Recognition of ribosomal protein bS6 by an antibody Fv

An exposed beta sheet poses a mixed chemical problem: a binder must cover its hydrophobic side chains while finding partners for the polar and charged groups that lie among them. The site considered here, on small ribosomal subunit protein bS6 from Treponema denticola, is a surface of this kind. All structures and binding effects described below are computed rather than measured, and may be mistaken.

Target sequence: MRNYELMTVFPVEEDLYKPGIDALHSILADFGVQIKSEEPFGDRDLAYEIKKKTKGRYVLFNIEADPAKMIELDKRFKLITQMLTYLFVRLED

Starting Fv: VH: QVQLVQSGAEVKKPGASVKVSCKAFGYNSDYDVMHWVRQAPGQGLEWVGWIFQFYKLTNYAQKFQGRVTMTRDTSISTAYMELSRLRSDDTAVYYCARGRTRDPEDVIWGQGTMVTVSS VL: DIQMTQSPSSVSASVGDRVTIACRASESIGTKLNWYQQRPGKAPQLLIYAASNLRSGVPSRFSGSGSGTDFTLTINSLQPEDFATYYCQQKYTPNVTFGGGTKLEIK

This is the structural model for those sequences.
Amino acid sequence: MRNYELMTVFPVEEDLYKPGIDALHSILADFGVQIKSEEPFGDRDLAYEIKKKTKGRYVLFNIEADPAKMIELDKRFKLITQMLTYLFVRLED
Amino acid sequence: QVQLVQSGAEVKKPGASVKVSCKAFGYNSDYDVMHWVRQAPGQGLEWVGWIFQFYKLTNYAQKFQGRVTMTRDTSISTAYMELSRLRSDDTAVYYCARGRTRDPEDVIWGQGTMVTVSS
Amino acid sequence: DIQMTQSPSSVSASVGDRVTIACRASESIGTKLNWYQQRPGKAPQLLIYAASNLRSGVPSRFSGSGSGTDFTLTINSLQPEDFATYYCQQKYTPNVTFGGGTKLEIK
């Protein structure tokens, strides 16, 4: 198990945000990812348009996950149509 | 040991700008959130904003929107807060404080910088 | 922004007394509430995080409780070093807010 910081960006519209973050939670649970914290970082303008959106809702996760599962986890994240983008950062020791 | 050291006291006239610095010693990471908090003489704490340099995100309290800019130069481990169009009610001690999302008890404060705005 | 209301604004007490300080949020913040202690002329210091967790090195006479909108800080046997100002702080929203503070004075 390794520590990761996961920054996620969702649409600001509630009818898109809720399904997106629920799908994210479900996938994390399916892969046995332990959520250490979930922090709102706010709604803000995007530097460029993503999936035809100009604004995004940023949510930062501190997670503990099996590094062997990260490739498959990433493939599953790419299928979340209501998530605009995400970034995993592997934290050092 | 981790330490935040702020720039010295400033005296400014109304309408000017001030830029306070906050230099970090004992660590060199941009994965931290740097907060700025002020305290007018005899008053309580007031949050000004934060910067999370790794993600290039800032967040400012609504009353400071348009007057405050927070930046960070990671090459010299220094954060900055610039406040423009100063008024007498901006007179306060300005603190920087580092927080870490992954370790919520790991909070460190600078010593404070007195900014005095007077005619 | 979430408003944080502290009460009382000041309290006089003696060494050995039990003191309780209240903090109320204008909407639910779960347990995302910190308590700070500030001695005169010093920067604030974190005392309690996530409503009830003592920071390492904080004496066990301090305790925090609550969730949602209503929170308390309790000092069970005041010591001379505990006479300070106490602030609650919410970190539930991206915009952080502090309570107005409670000044604890020696009687």

Residues are numbered sequentially along each chain, not by an antibody convention. Antibody residues are marked heavy or light, and the residues they contact belong to the target.

At the start, heavy Trp50, heavy Phe52, heavy Thr101 and light Pro94 gather around target Phe41. Heavy Tyr55 lies against Met7 and Leu60 and hydrogen-bonds to Glu5, while light Lys32 pairs with Glu39. This design is the initial running best, and each mutant is built on and compared with the running best of the moment.

Heavy T101V alters a CDR-H3 threonine that touches Glu39, Phe41 and Leu60 and hydrogen-bonds to Asn62. The result is a predicted loss. Valine keeps Phe41 and Leu60 but gives up the polar partners, and new contacts from heavy Arg102 to Leu91 and Asp93 do not compensate. Since the two side chains are similar in shape, the hydroxyl is probably what matters.

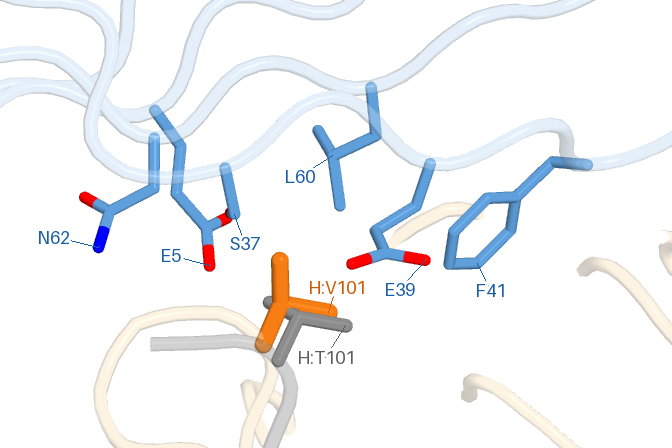
Heavy T101V near target Glu39, Phe41, Leu60 and Asn62, with the old side chain gray, the new one orange and target residues blue. Dashes in these pictures mark polar contacts in a single prediction; the text follows the consensus of the predictions, so the two can differ.

In CDR-H2, heavy L57P replaces a leucine resting on Arg44 and Tyr58. A large predicted loss follows, and the complex can no longer be modelled reliably. Proline both shortens the side chain's reach and restricts the backbone, and either could be responsible.

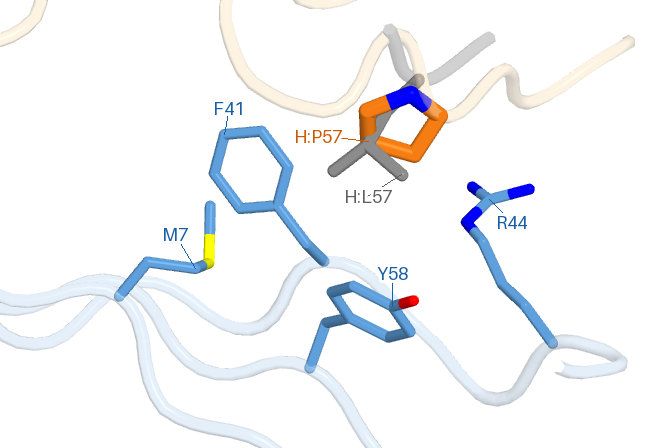
Heavy L57P near target Arg44 and Tyr58.

Heavy L57V offers valine to the same Arg44 and Tyr58 surface. This too is a large predicted loss, with no dependable binding geometry. Hydrophobic character alone seems insufficient, perhaps because valine is too short.

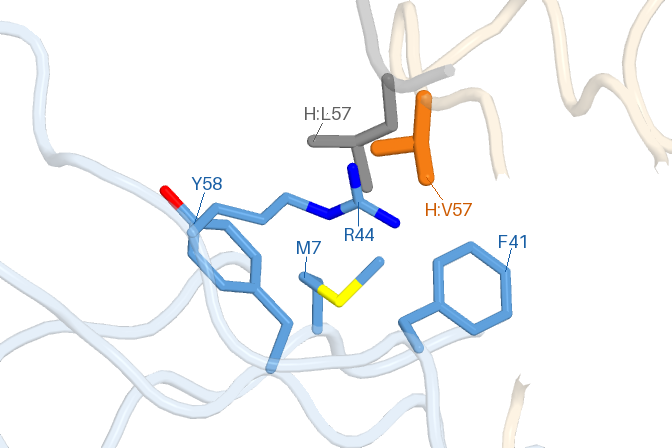
Heavy L57V near target Arg44 and Tyr58.

Heavy L57I exchanges that leucine for its isomer. Predicted binding is essentially unchanged, and leucine stays. Isoleucine keeps Arg44 and touches Phe41 in place of Tyr58. Because it branches at the beta carbon just as valine does, size appears to matter more here than branching.

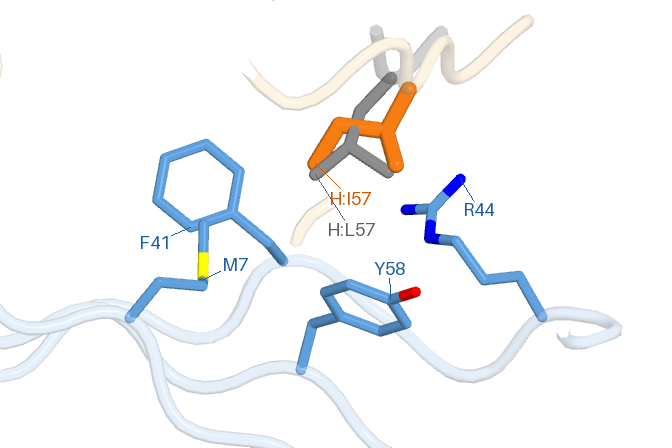
Heavy L57I near target Phe41, Arg44 and Tyr58.

Heavy E105Q/light V96P changes residues in CDR-H3 and CDR-L3 that make no persistent contact with the target. The pair gives a predicted gain and becomes the running best. Neither new residue engages the target, so the contacts do not explain the result, and the two effects cannot be separated.

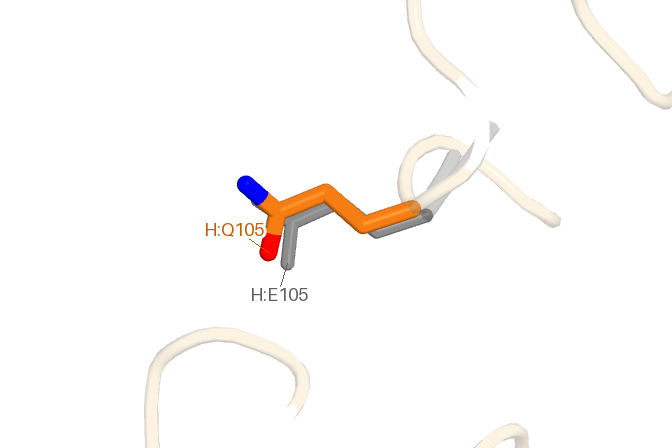
Heavy E105Q, with no target residue near enough to be drawn.

Heavy V33F enlarges a CDR-H1 valine that, in the new running best, touches Phe41. The mutant shows a predicted loss. Phenylalanine still meets Phe41, and heavy Tyr31 picks up Val89, but heavy Leu57 shifts from Tyr58 to Phe41. The extra ring may crowd an already well covered spot.

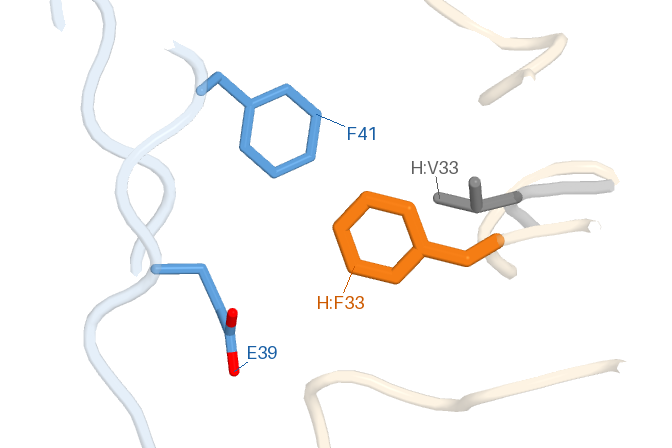
Heavy V33F near target Glu39 and Phe41.

Heavy N28T/R102Y changes a CDR-H1 asparagine with no regular partner and a CDR-H3 arginine lying against Asn62 and Leu91. Together they bring a predicted loss. The new threonine stays unengaged, and the tyrosine keeps only Leu91. Among other shifts, heavy Thr101 moves its hydrogen bond from Asn62 to Glu5, and heavy Val33 leaves Phe41. Removing a positive charge near the target's acidic C-terminus may contribute, though neither mutation is tested alone.

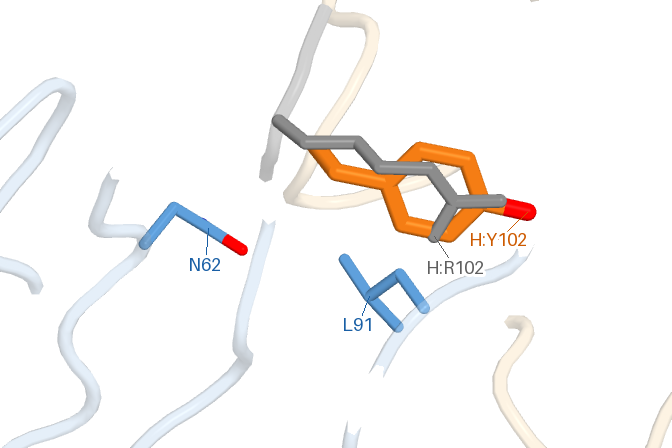
Heavy R102Y near target Asn62 and Leu91.

Heavy Y31H/light P94D replaces a CDR-H1 tyrosine, whose initial contact with Val89 has lapsed in the running best, and a CDR-L3 proline spanning Pro40, Phe41 and Gly42. The outcome is a predicted gain, and both mutations are carried forward. Histidine touches Val89 and hydrogen-bonds to Glu5, aspartate retains only Phe41, and heavy Phe52 reaches Leu60. Giving the Glu5 carboxylate another partner is a plausible benefit, but the gain belongs to the pair.

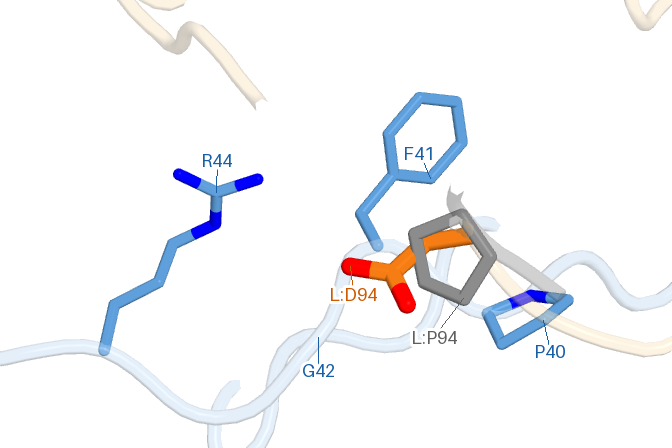
Light P94D near target Pro40, Phe41, Gly42 and Arg44.

Heavy F52M/L57V alters the CDR-H2 phenylalanine on Phe41 and Leu60 along with the leucine on Arg44 and Tyr58. The predicted loss is large. Methionine preserves the ring's partners, whereas valine holds only Arg44. The earlier result for valine alone suggests that it could account for much of the damage, leaving the effect of methionine uncertain.

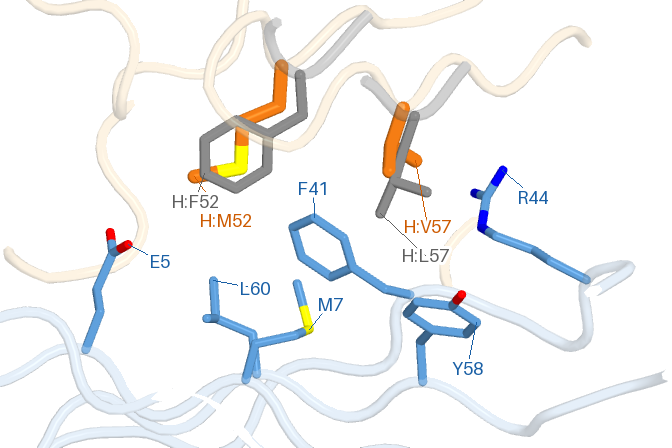
Heavy F52M/L57V near target Phe41, Arg44, Tyr58 and Leu60.

In heavy F54N/light D94E, the outgoing residues are a CDR-H2 phenylalanine covering Val89 and the aspartate beside Phe41. This mutant registers a predicted loss. Asparagine only grazes Glu5 and Val89, while glutamate touches Phe41 and Gly42. Uncovering the hydrophobic Val89 is a likely cost, although the glutamate may share the blame.

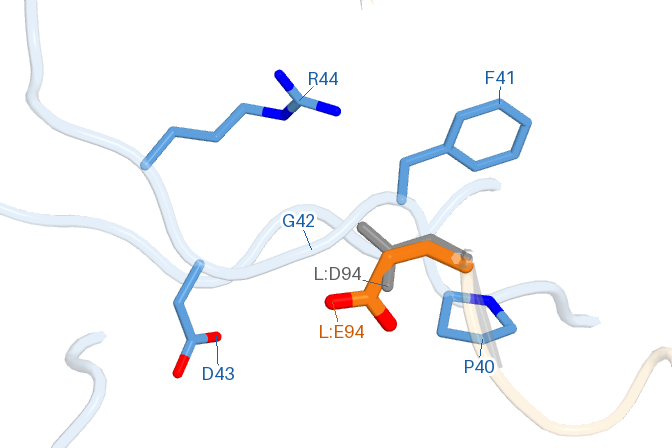
Light D94E near target Phe41, Gly42 and Arg44.

Heavy T58V/light D94P changes a CDR-H2 threonine whose backbone hydrogen-bonds to Arg44 and returns the aspartate beside Phe41 to proline. There is no appreciable predicted change, so the running best stands. Valine keeps the backbone bond, which needs no hydroxyl, and proline recovers Pro40 and Gly42. Unless opposing effects cancel, both positions tolerate these exchanges.

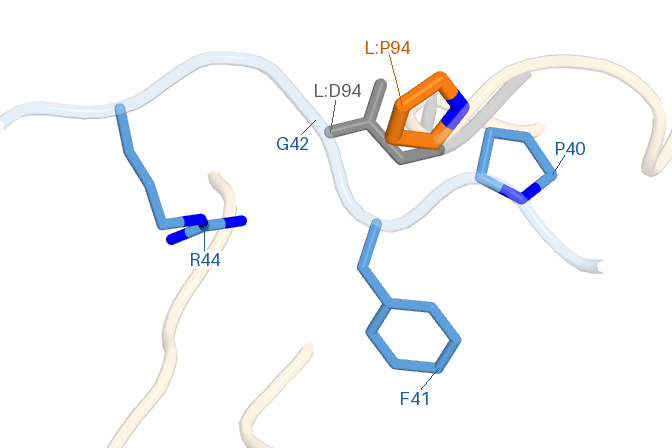
Light D94P near target Pro40, Phe41 and Gly42.

Heavy F52N/Y55V substitutes two CDR-H2 aromatics: the phenylalanine on Phe41 and Leu60, and the tyrosine that covers Met7 and Leu60 while bonding to Glu5. A large predicted loss results, with no trustworthy placement of the antibody. The smaller side chains probably cannot cover the hydrophobic middle of the sheet, though their separate shares are unknown.

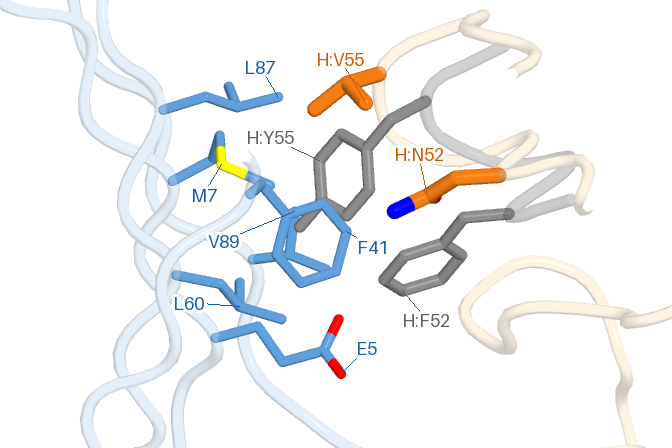
Heavy F52N/Y55V near target Glu5, Met7, Phe41 and Leu60.

Heavy G99R adds a side chain at a CDR-H3 position that has no lasting target contact. It yields a predicted gain and joins the running best. The arginine forms a salt bridge with Glu39. Meanwhile heavy Thr101 leaves Glu39 and adds a hydrogen bond to Glu5, heavy His31 settles against Glu5, and heavy Phe52 releases Leu60. This single mutation earns the credit, most likely by bringing a positive charge to an exposed carboxylate.

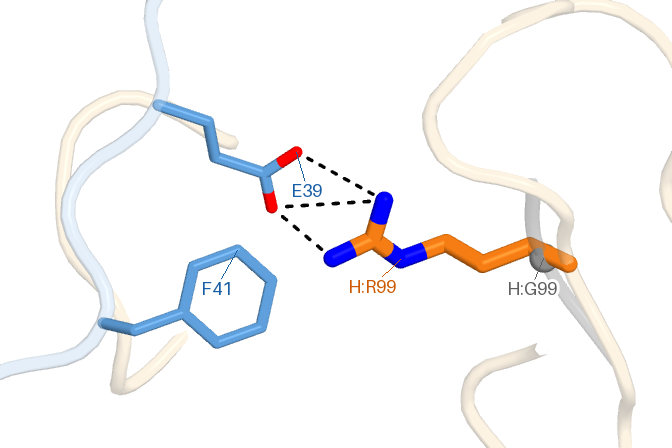
Heavy G99R near target Glu39 and Phe41.

Heavy T101Y/R102L changes neighbours in the same loop. The threonine bonds to Glu5 and Asn62 and touches Phe41 and Leu60, while the arginine lies on Leu91 and forms a salt bridge with Asp93. The mutant suffers a large predicted loss. Tyrosine keeps a backbone bond to Asn62 and touches Leu91, and leucine finds no stable partner. The ring is probably too bulky for the threonine's niche, and the lost charge pair may add to the cost.

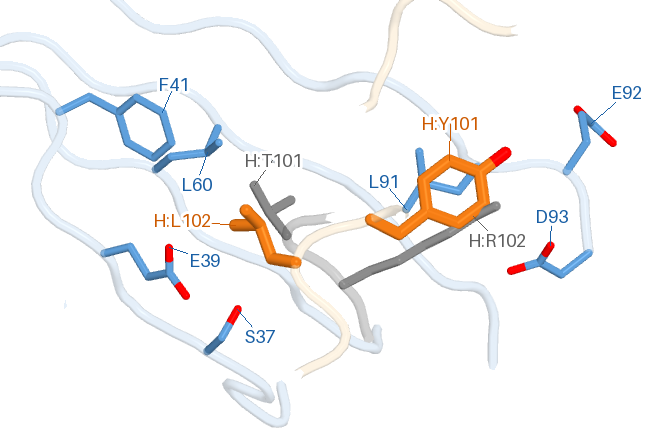
Heavy T101Y/R102L near target Phe41, Leu60, Leu91 and Asp93.

Heavy F54R/light D94Q replaces the phenylalanine on Val89 and the aspartate, which by now forms a salt bridge with Arg44 as well as touching Phe41. The net effect is a predicted loss. Arginine keeps Val89 and pairs with Glu5, but heavy His31 loses its hold on both. Glutamine lies along Pro40, Phe41 and Gly42 and bonds to the Pro40 backbone, without the Arg44 bridge. The new contacts seem to displace existing ones rather than add to them.

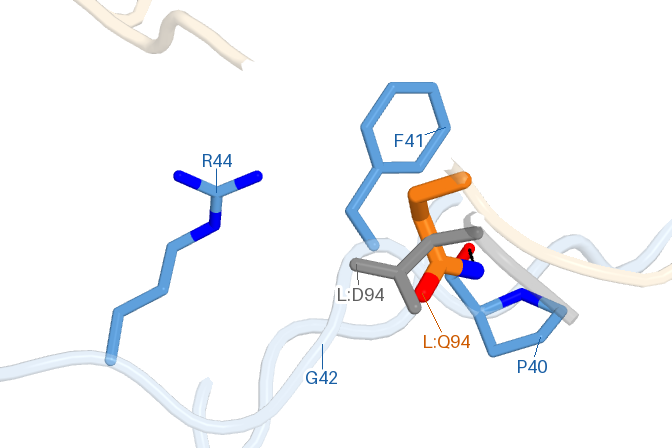
Light D94Q near target Pro40, Phe41, Gly42 and Arg44.

Heavy F52V/F54V puts valines in place of the rings on Phe41 and Val89, respectively. This produces a large predicted loss. Heavy Val52 still touches Phe41, but heavy Val54 disengages. Nearby, heavy Val33 loses Phe41, heavy Leu57 trades Tyr58 for Phe41, and heavy Thr101 exchanges Glu5 for Ser37 and Glu39. The rings may therefore help seat the whole interface.

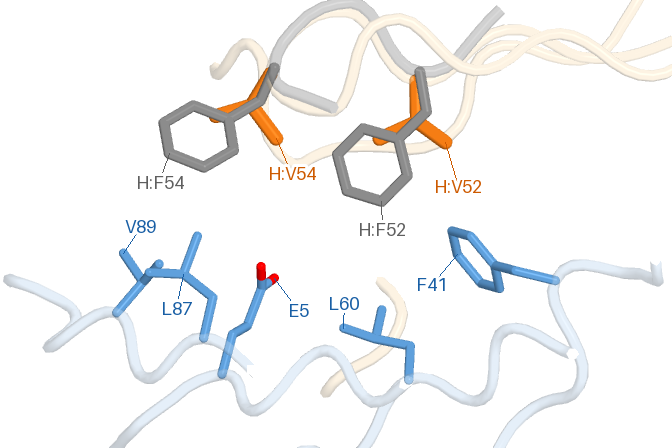
Heavy F52V/F54V near target Phe41, Leu60 and Val89.

The best design overall carries heavy Y31H/G99R/E105Q and light P94D/V96P. It shows a large predicted gain over the start, and its interface is modelled with confidence.

Final Fv: VH: QVQLVQSGAEVKKPGASVKVSCKAFGYNSDHDVMHWVRQAPGQGLEWVGWIFQFYKLTNYAQKFQGRVTMTRDTSISTAYMELSRLRSDDTAVYYCARRRTRDPQDVIWGQGTMVTVSS VL: DIQMTQSPSSVSASVGDRVTIACRASESIGTKLNWYQQRPGKAPQLLIYAASNLRSGVPSRFSGSGSGTDFTLTINSLQPEDFATYYCQQKYTDNPTFGGGTKLEIK

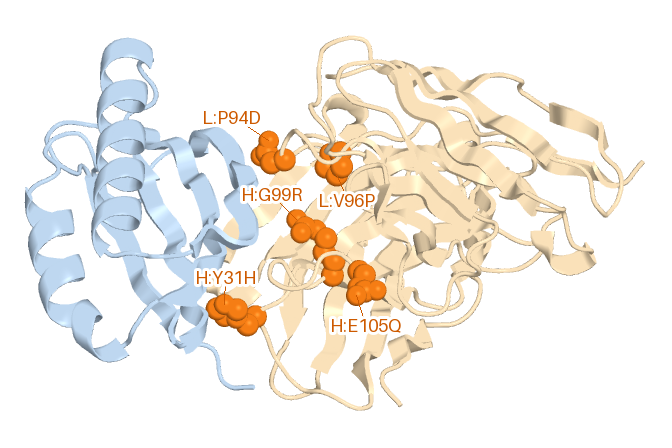
The final complex, with the target pale blue, the antibody pale orange and side chains that differ from the start as orange spheres.

For this target, the predictions favor an aromatic centre with matched polar groups around it. Heavy Trp50 and Phe52, with the small heavy Val33, surround target Phe41. Heavy Phe54 covers Val89, and heavy Tyr55 covers Met7 and Leu60. Heavy position 57 calls for leucine or isoleucine against Arg44. Heavy His31, Tyr55 and Thr101 supply hydrogen bonds to Glu5, and the compact threonine also serves Asn62. Positive charge in CDR-H3 suits the acidic rim, where heavy Arg99 meets Glu39 and heavy Arg100 and Arg102 meet Asp93. Light position 94 appears to accept aspartate or proline, and heavy position 58 acts through its backbone.

The predictions disfavor shrinking the CDR-H2 aromatics, placing valine or proline at heavy 57, placing a bulky ring at heavy 33, and giving up the threonine or arginine at heavy 101 and 102. The evidence on the CDR-H2 aromatics and heavy Arg102 comes only from paired mutations.